Stepwise mutation of a minibinder against a bacterial SAM-dependent methyltransferase

The target was a bacterial SAM-dependent methyltransferase: MPHRLFYPATQRNRDAIFSILKQFLPQQGNVLEIASGSGEHVIHFAQSCPDLNWQPSDLDPDCLKSIQSWIEHTGLKNIHSPLSLDTTSNANWPQTELDALICINMIHISPWEATIALMKKAAHYLKEDGFLYLYGPYKRNSQHTAPSNVAFEQWLKEKDPRFGVRAMEEVEAEAAKNGLKLAHVYDMPANNFSLVFHPA

The starting minibinder was: GRKRMNPAEVEESRRRLERMLRRAIEQGDDNKRRIVEDWLEDLKEHGSRVKFSWADVSELIDDEEIGKLPGLQVQ

Modelled complex:
Amino acid sequence: MPHRLFYPATQRNRDAIFSILKQFLPQQGNVLEIASGSGEHVIHFAQSCPDLNWQPSDLDPDCLKSIQSWIEHTGLKNIHSPLSLDTTSNANWPQTELDALICINMIHISPWEATIALMKKAAHYLKEDGFLYLYGPYKRNSQHTAPSNVAFEQWLKEKDPRFGVRAMEEVEAEAAKNGLKLAHVYDMPANNFSLVFHPA
Amino acid sequence: GRKRMNPAEVEESRRRLERMLRRAIEQGDDNKRRIVEDWLEDLKEHGSRVKFSWADVSELIDDEEIGKLPGLQVQ
């Protein structure tokens, strides 16, 4: 059975996301993606950046199979087999320093503890000149940035009361506890944001 | 994580998405139309391998079908 999964949102947002990432990615180096999902983002990025080494990851076994199947389908050589990673666990993290850590759409579809752990891990694994990239919806000044996000947050909480659209300021504060400075905020389509953090 | 759809759930998703598309056209909501068209095309090409992104739900949340789509349920 083919194991490649397809997430429609990835086709719509991958170019916009990459247009931000390419401003910060070095010519060569190591990039970890957390919560890679189907693998469609990391495949797209790896095709665009052949001199970077890409490490996808997810905790969902079906996503791990999908990522592996995408790697095989495309024949790319600069992308590693996916790691089974839970941000709240120390298990299976790569043994190398990172030039970038990328996390797309996990923050609001996970418990807050996953964000706390992500910030600790980013601070631990990023090189001094590396960056953490987050993409998704956020509240600003404790307010939703679009009316649809009010209903969306309620929908998320029905799935799991620990989920929710996070306040950008709270995410920034959590990063700062770990020595990560929010350096850039970009408005993205569909009321989403790209957040770029650097070690301070 | 979210389970993969079976063939009956794929067909149910297709029917619900087609109703959502008609409503987006009637409403003149081009962003909703574009998202639903993309979901339908992916469903047509990839069937049970499609996972509808929760990231798009905020743009679709006001449609009555969104809470009923099999492809958005959590195991």

All structures and binding outcomes described here were predicted by computation, not measured.

Step 1 paired His46→Phe, in the binder's second helix, with Leu72→Trp, in a loop. His46 had rested on the target's Phe6, and Leu72 on its Trp155. With both mutations in place, predicted binding dropped, and the starting sequence remained the working design. The variant could not be placed reliably on the target, so its contacts were unknown, and neither larger side chain could be blamed alone.

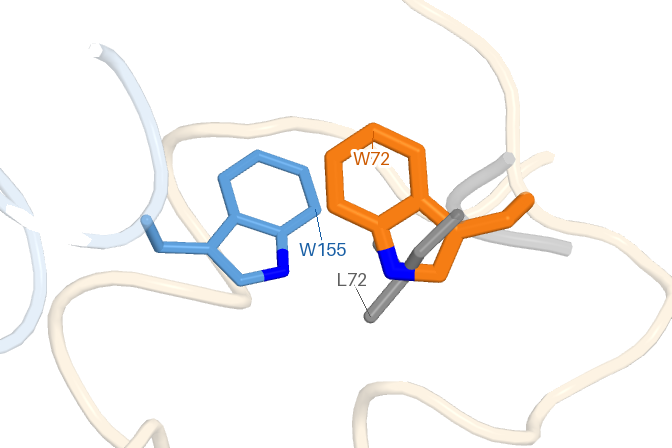
Leu72→Trp beside target Trp155, with the old side chain in gray, the new one in orange and the target in blue. Dashes in these pictures mark polar contacts in a single prediction; the discussion ignores those that don't recur across predictions.

Step 2 made the single mutation His46→Glu, replacing the ring that lay against target Phe6. The model indicated impaired binding, and histidine stayed. No dependable bound arrangement emerged, but a negatively charged carboxylate was plausibly a poor substitute for a ring beside an aromatic surface.

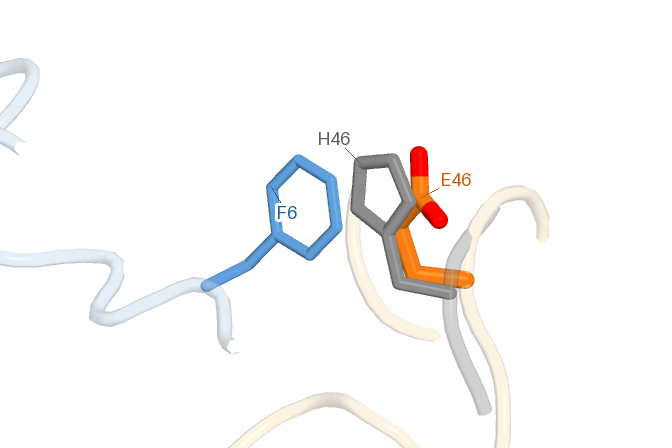
His46→Glu next to the target's Phe6.

Step 3 evaluated Lys51→Leu in a binder loop. The lysine had packed against target Leu5 and Tyr7, with its backbone hydrogen-bonded to that of Phe6. This binder was predicted to bind about as strongly as the working design and was not adopted. Leucine preserved all those contacts, suggesting that the positive charge was dispensable. Elsewhere, binder Arg2 gained contacts with target Tyr7, Asp60 and Cys63, while binder Asp38 lost its salt bridge to target Arg12.

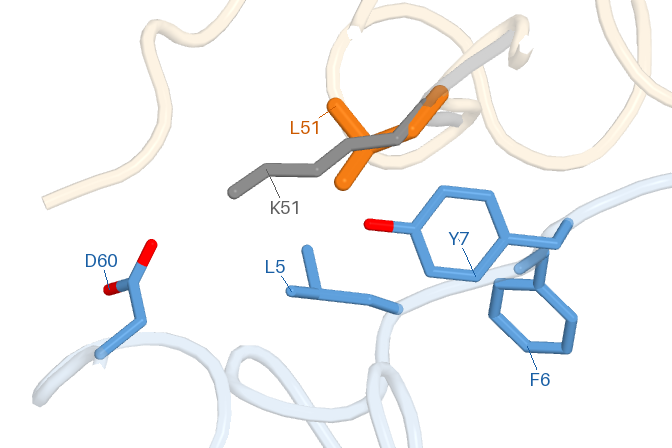
Lys51→Leu with target residues Leu5, Phe6, Tyr7 and Asp60.

Step 4 introduced Phe52→Thr at the next loop position, where the phenylalanine had only grazed target Pro8. Per the model, the mutation probably impaired recognition severely, and it was set aside. The variant had no trustworthy position on the target. So slight a contact did not explain so large a loss, though the ring may have helped hold the binder's own loop in shape.

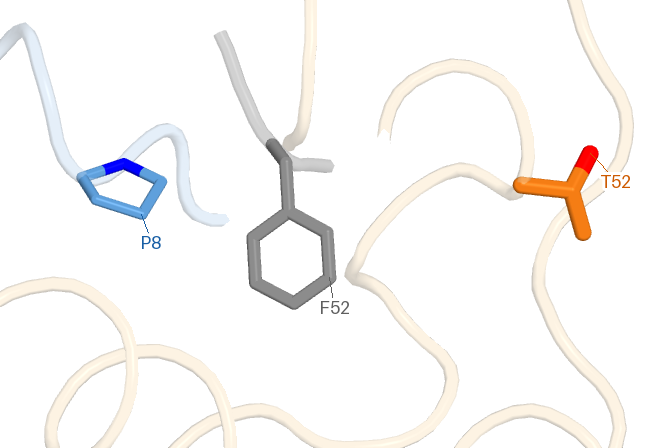
Phe52→Thr near target Pro8, with the variant superimposed on the earlier design's pose.

Step 5 tested His46→Ile, again replacing the binder's partner for target Phe6. The variant's predicted affinity decreased sharply, and the working design stood. Its placement was too uncertain to reveal contacts. Since both a charged and a hydrophobic replacement had fared poorly, the site seemed to favor histidine's particular shape or polarity.

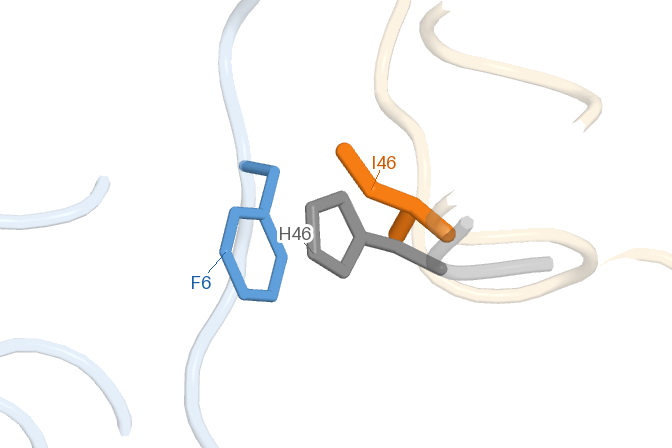
His46→Ile alongside target Phe6.

Step 6 combined two loop mutations, Arg2→Ile and Arg49→Gln. Binder Arg2 had scarcely reached target Tyr7 and Asp60. Arg49 had lain against target Pro2 and Phe6 and shared a backbone hydrogen bond with Phe6, with its charge close to the target's Arg4. Modelled in the complex, the variant was seemingly a stronger binder, and it became the working design.

Ile2 hydrogen-bonded through its backbone to target Asp60. Gln49 kept the packing and backbone bond and added a hydrogen bond to the backbone of target Arg4. Relief of repulsion between positive charges was a likely contributor, although the two mutations were not tested apart.

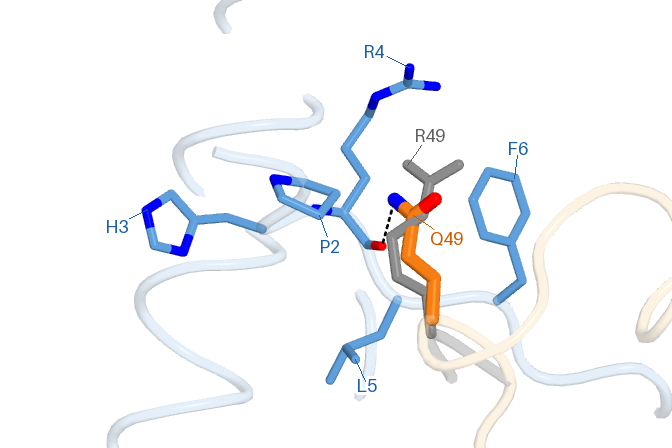
Arg49→Gln along the target's Pro2, His3, Arg4, Leu5 and Phe6.

Step 7 tried Asp56→Phe in the binder's third helix, where the aspartate had touched target Ala9. Binding fell, according to the model, so Asp56 was retained. Phenylalanine still met Ala9, but binder Ile61 lost contact with target Phe152. The bulky ring found no new partner and may have disturbed the seating of the helix and the loop after it.

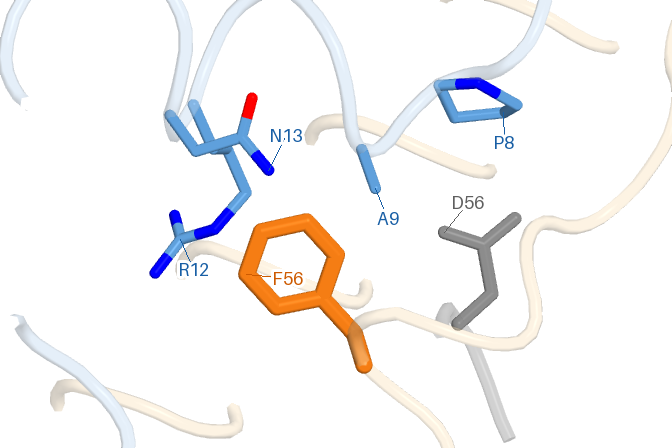
Asp56→Phe with target Pro8, Ala9, Arg12 and Asn13.

Step 8 placed Arg34→Leu and Asp38→Ile in the second helix. Both original residues had been near target Arg12, Arg34 as a like charge and Asp38 as a salt-bridge partner. The computed result was impaired binding, and neither mutation was kept. Neither new side chain made a lasting contact with the target. Losing the attraction may have outweighed removing the repulsion, as hydrocarbon offered the arginine's charge nothing in return.

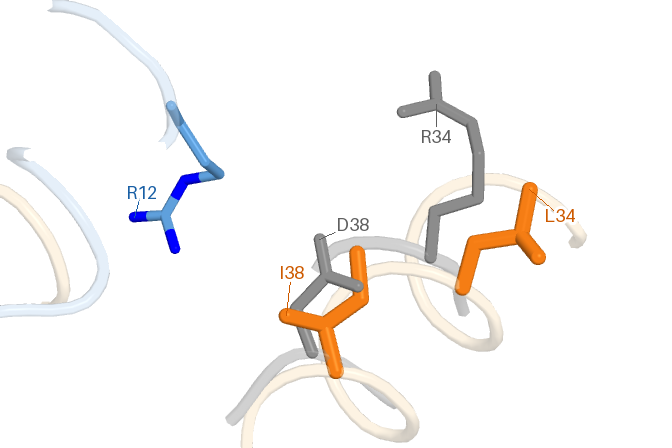
Asp38→Ile and Arg34→Leu near the target's Arg12.

Step 9 evaluated Trp54→Ala in the third helix. The tryptophan had spread across target Ile109, Trp155, Leu156, Lys159 and Phe163. This binder was expected to bind far more strongly than the working design and took its place.

Alanine still touched target Ile109 and Trp155 and now met Phe152. At the binder's N-terminus, Gly1 gained a backbone hydrogen bond to target Asp60, and Ile2 settled against target Leu5 and Cys63, although binder Asp38 lost its salt bridge to target Arg12. The tryptophan had perhaps been too bulky for this patch, so that removing it let the whole binder sit better.

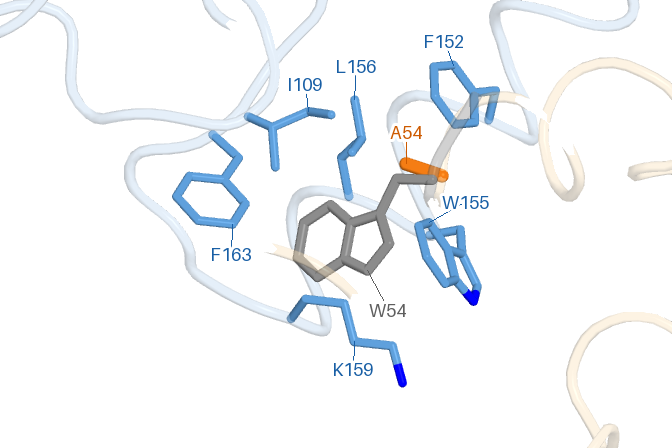
Trp54→Ala among target residues Ile109, Phe152, Trp155, Leu156, Lys159 and Phe163.

Step 10 joined Arg4→Glu with Asp56→Asn. The binder's Arg4, in a loop, had touched target Met1 and hydrogen-bonded to the backbone of Pro2. Binder Asp56 by then lay against target Pro8 and Ala9, bonded to the Ala9 backbone and formed a salt bridge with Arg12. The model suggested that the pair probably weakened recognition, and both were dropped.

Glu4 only brushed target Pro2, and Asn56 hardly reached target Pro8 and Ala9. Binder Asp38 recovered its salt bridge, but binder Gly1, Ile2 and Gln49 each lost contacts. Either change of charge could have loosened the interface.

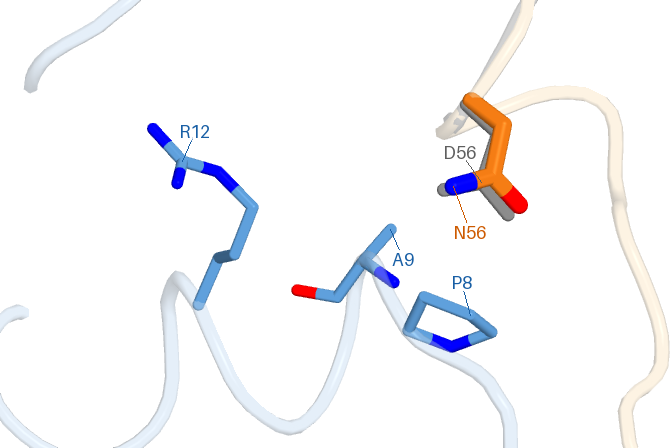
Asp56→Asn beside target Pro8, Ala9 and Arg12.

Step 11 made the loop mutations Gln49→Arg and Leu69→Ile. Gln49 had contacted target Pro2, Phe6 and the backbone of Arg4, whereas Leu69 had no consistent target partner. Computed affinity decreased, leaving the working design unchanged. Arg49 held on to Phe6 but gave up the other contacts and again brought positive charge near target Arg4. Binder Gly1 and Ile2 also lost contacts. Because Ile69 did not engage the target either, repulsion was the likelier cause, though it was not isolated.

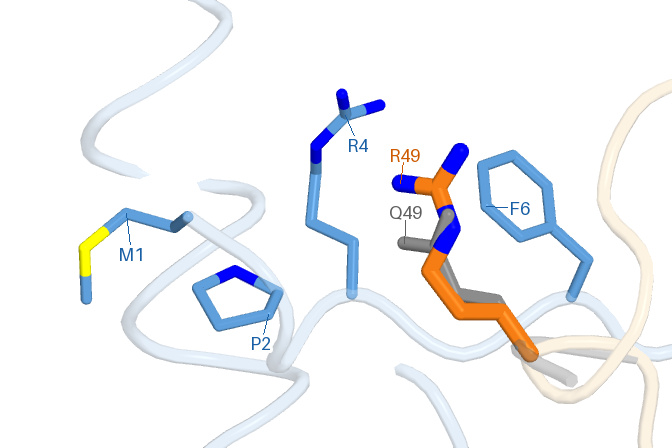
Gln49→Arg with the target's Met1, Pro2, Arg4 and Phe6.

Step 12 introduced Val50→Phe at a loop residue that had leaned on target Pro8. In the modelled complex, the variant appeared to be a much weaker binder, and valine stayed. Phenylalanine still met Pro8, and binder Ser53 gained contact with target Tyr7, but binder Gly1 lost its bond to target Asp60. These modest shifts did not account for the size of the drop; the ring may have been too large for the site.

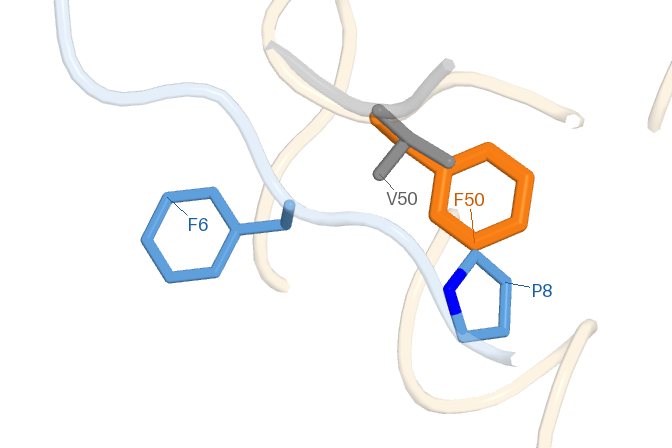
Val50→Phe near target Phe6 and Pro8.

Step 13 tried Lys51→Val, where the lysine still lay against target Leu5 and Tyr7 and paired with the backbone of Phe6. Binding rose, per the model, and the mutation entered the working design. Valine made the same contacts, and binder Ser53 now touched target Tyr7. Leucine had made no clear difference here in an earlier background, so hydrophobicity alone seemed an incomplete explanation. Valine's branching close to the backbone may have favored the extended shape needed for backbone pairing.

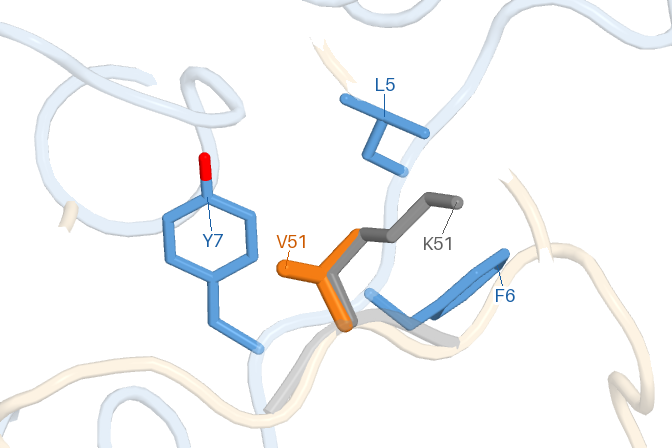
Lys51→Val against target Leu5, Phe6 and Tyr7.

Step 14 combined Gln49→Tyr and Ile61→Met. Gln49 had engaged target Phe6 and the backbone of target Arg4, while Ile61, in a loop, had covered target Ser148, Ala151, Phe152 and Trp155. The prediction was for poorer binding, so neither was carried forward. Tyr49 kept the Phe6 contacts without the Arg4 hydrogen bond, and Met61 no longer reached Ser148. Contacts elsewhere were both gained and lost. Either local loss might have mattered, and their effects could not be separated.

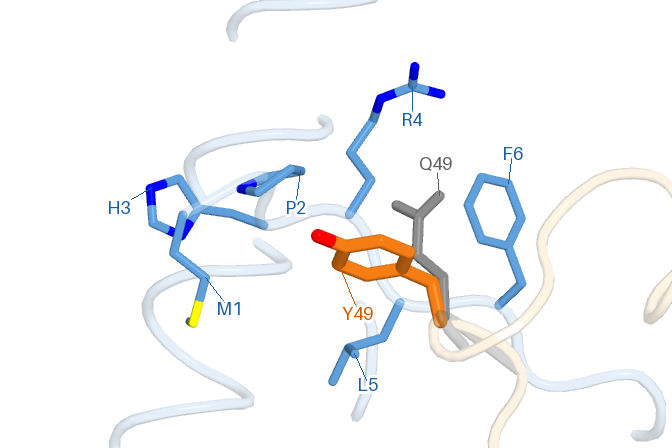
Gln49→Tyr along target Met1, Pro2, His3, Arg4, Leu5 and Phe6.

Step 15 evaluated Asp38→Gln in the second helix, where the aspartate by then made only marginal contact with target Arg12. The variant was predicted to bind about as well as the working design, which was retained. Glutamine packed against Arg12 and hydrogen-bonded both to it and to the backbone of target Pro8. The new bonds may merely have repaid the cost of shedding water and giving up a favorable charge.

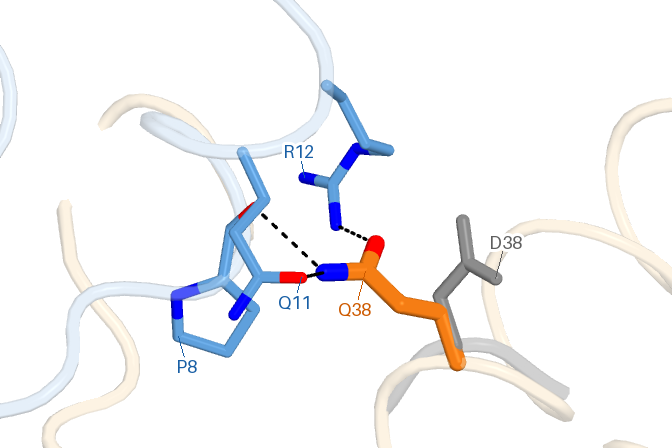
Asp38→Gln with the target's Pro8, Gln11 and Arg12.

Step 16 made Val57→Leu in the third helix, where valine had sat on target Phe152 and Trp155. According to the model, recognition probably stayed much the same, and the mutation was not taken up. Leucine touched the same rings. Target Trp155 exchanged binder Ile61 for Leu72 as a partner, among other small shifts, suggesting that the extra carbon redistributed packing without improving it.

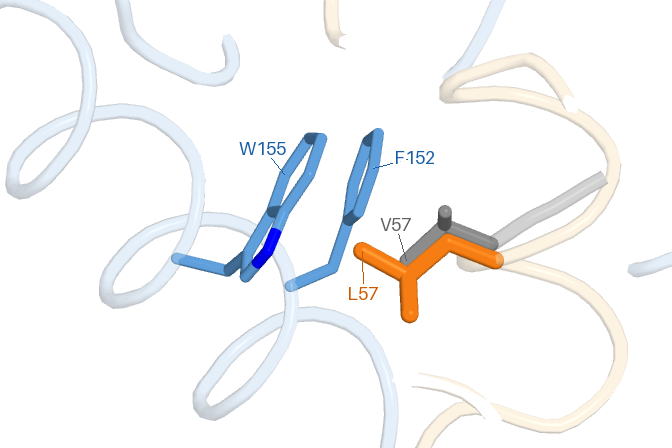
Val57→Leu beside target Phe152 and Trp155.

Step 17 paired Trp39→Met, in the second helix, with Ser53→Thr, in a loop. Trp39 had rested on target Pro8, and Ser53 on target Tyr7. The variant's predicted affinity increased, and it became the working design.

Both new residues kept those partners. The binder's Arg4, Glu59 and Leu72 gained contact with target Leu5, Ala190 and Trp155, respectively, while binder Asp56 let go of target Pro8 and Ala9. A slimmer, more flexible methionine or a branched threonine might have adjusted the fit, but neither could be credited alone.

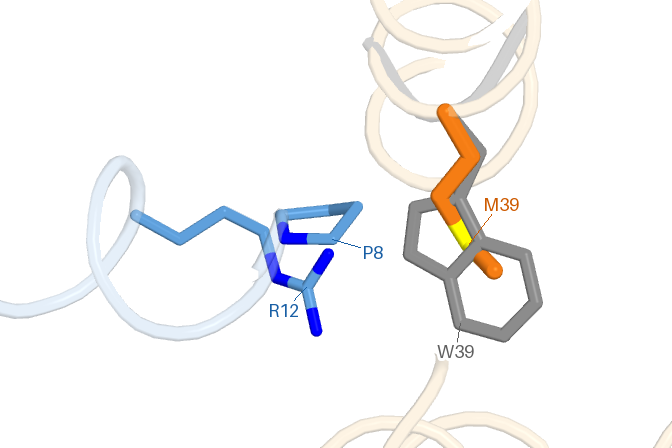
Trp39→Met near the target's Pro8 and Arg12.

The best design of the series carried Arg2→Ile, Trp39→Met, Arg49→Gln, Lys51→Val, Ser53→Thr and Trp54→Ala. Its interface was modelled with confidence, and its predicted binding was far better than that of the start.

Its sequence was: GIKRMNPAEVEESRRRLERMLRRAIEQGDDNKRRIVEDMLEDLKEHGSQVVFTAADVSELIDDEEIGKLPGLQVQ

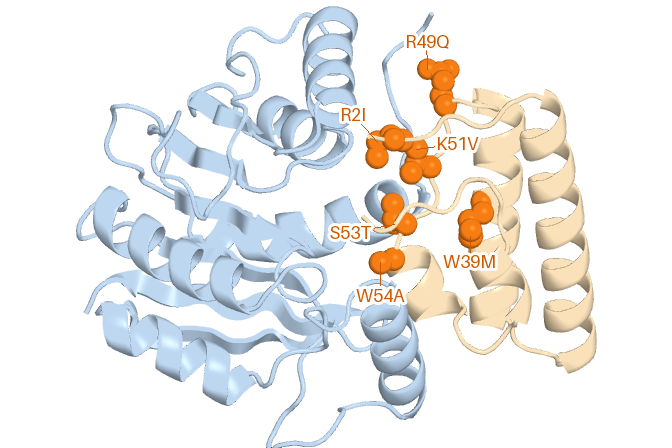
The whole final complex, with the target in pale blue, the binder in pale orange and the side chains that differ from the start as orange spheres.

Overall, the predictions favored a binder that lay closely along the target's N-terminal stretch from Pro2 to Pro8. Binder positions 49 and 51 paired with the backbone of target Phe6 and did best with a neutral, hydrogen-bonding glutamine and a compact, branched valine. Around them, the binder's His46, Val50 and Phe52 were worth preserving, as each had a replacement that cost heavily. Binder Ile2, Met39 and Thr53 also packed on the target, although each arrived as part of a pair.

On the hydrophobic patch around target Phe152 and Trp155, the predictions favored modest aliphatic side chains: alanine at binder position 54, valine or leucine at 57 and, less certainly, isoleucine at 61. Near target Arg12, they favored acidic or polar partners, with binder Asp56 and Glu59 forming salt bridges in the best design and position 38 accepting aspartate or glutamine. They argued against large aromatic rings at binder positions 50, 54 and 56 and, on the evidence of paired mutations, against positive charge near target Arg4 or purely hydrophobic side chains at binder positions 34 and 38.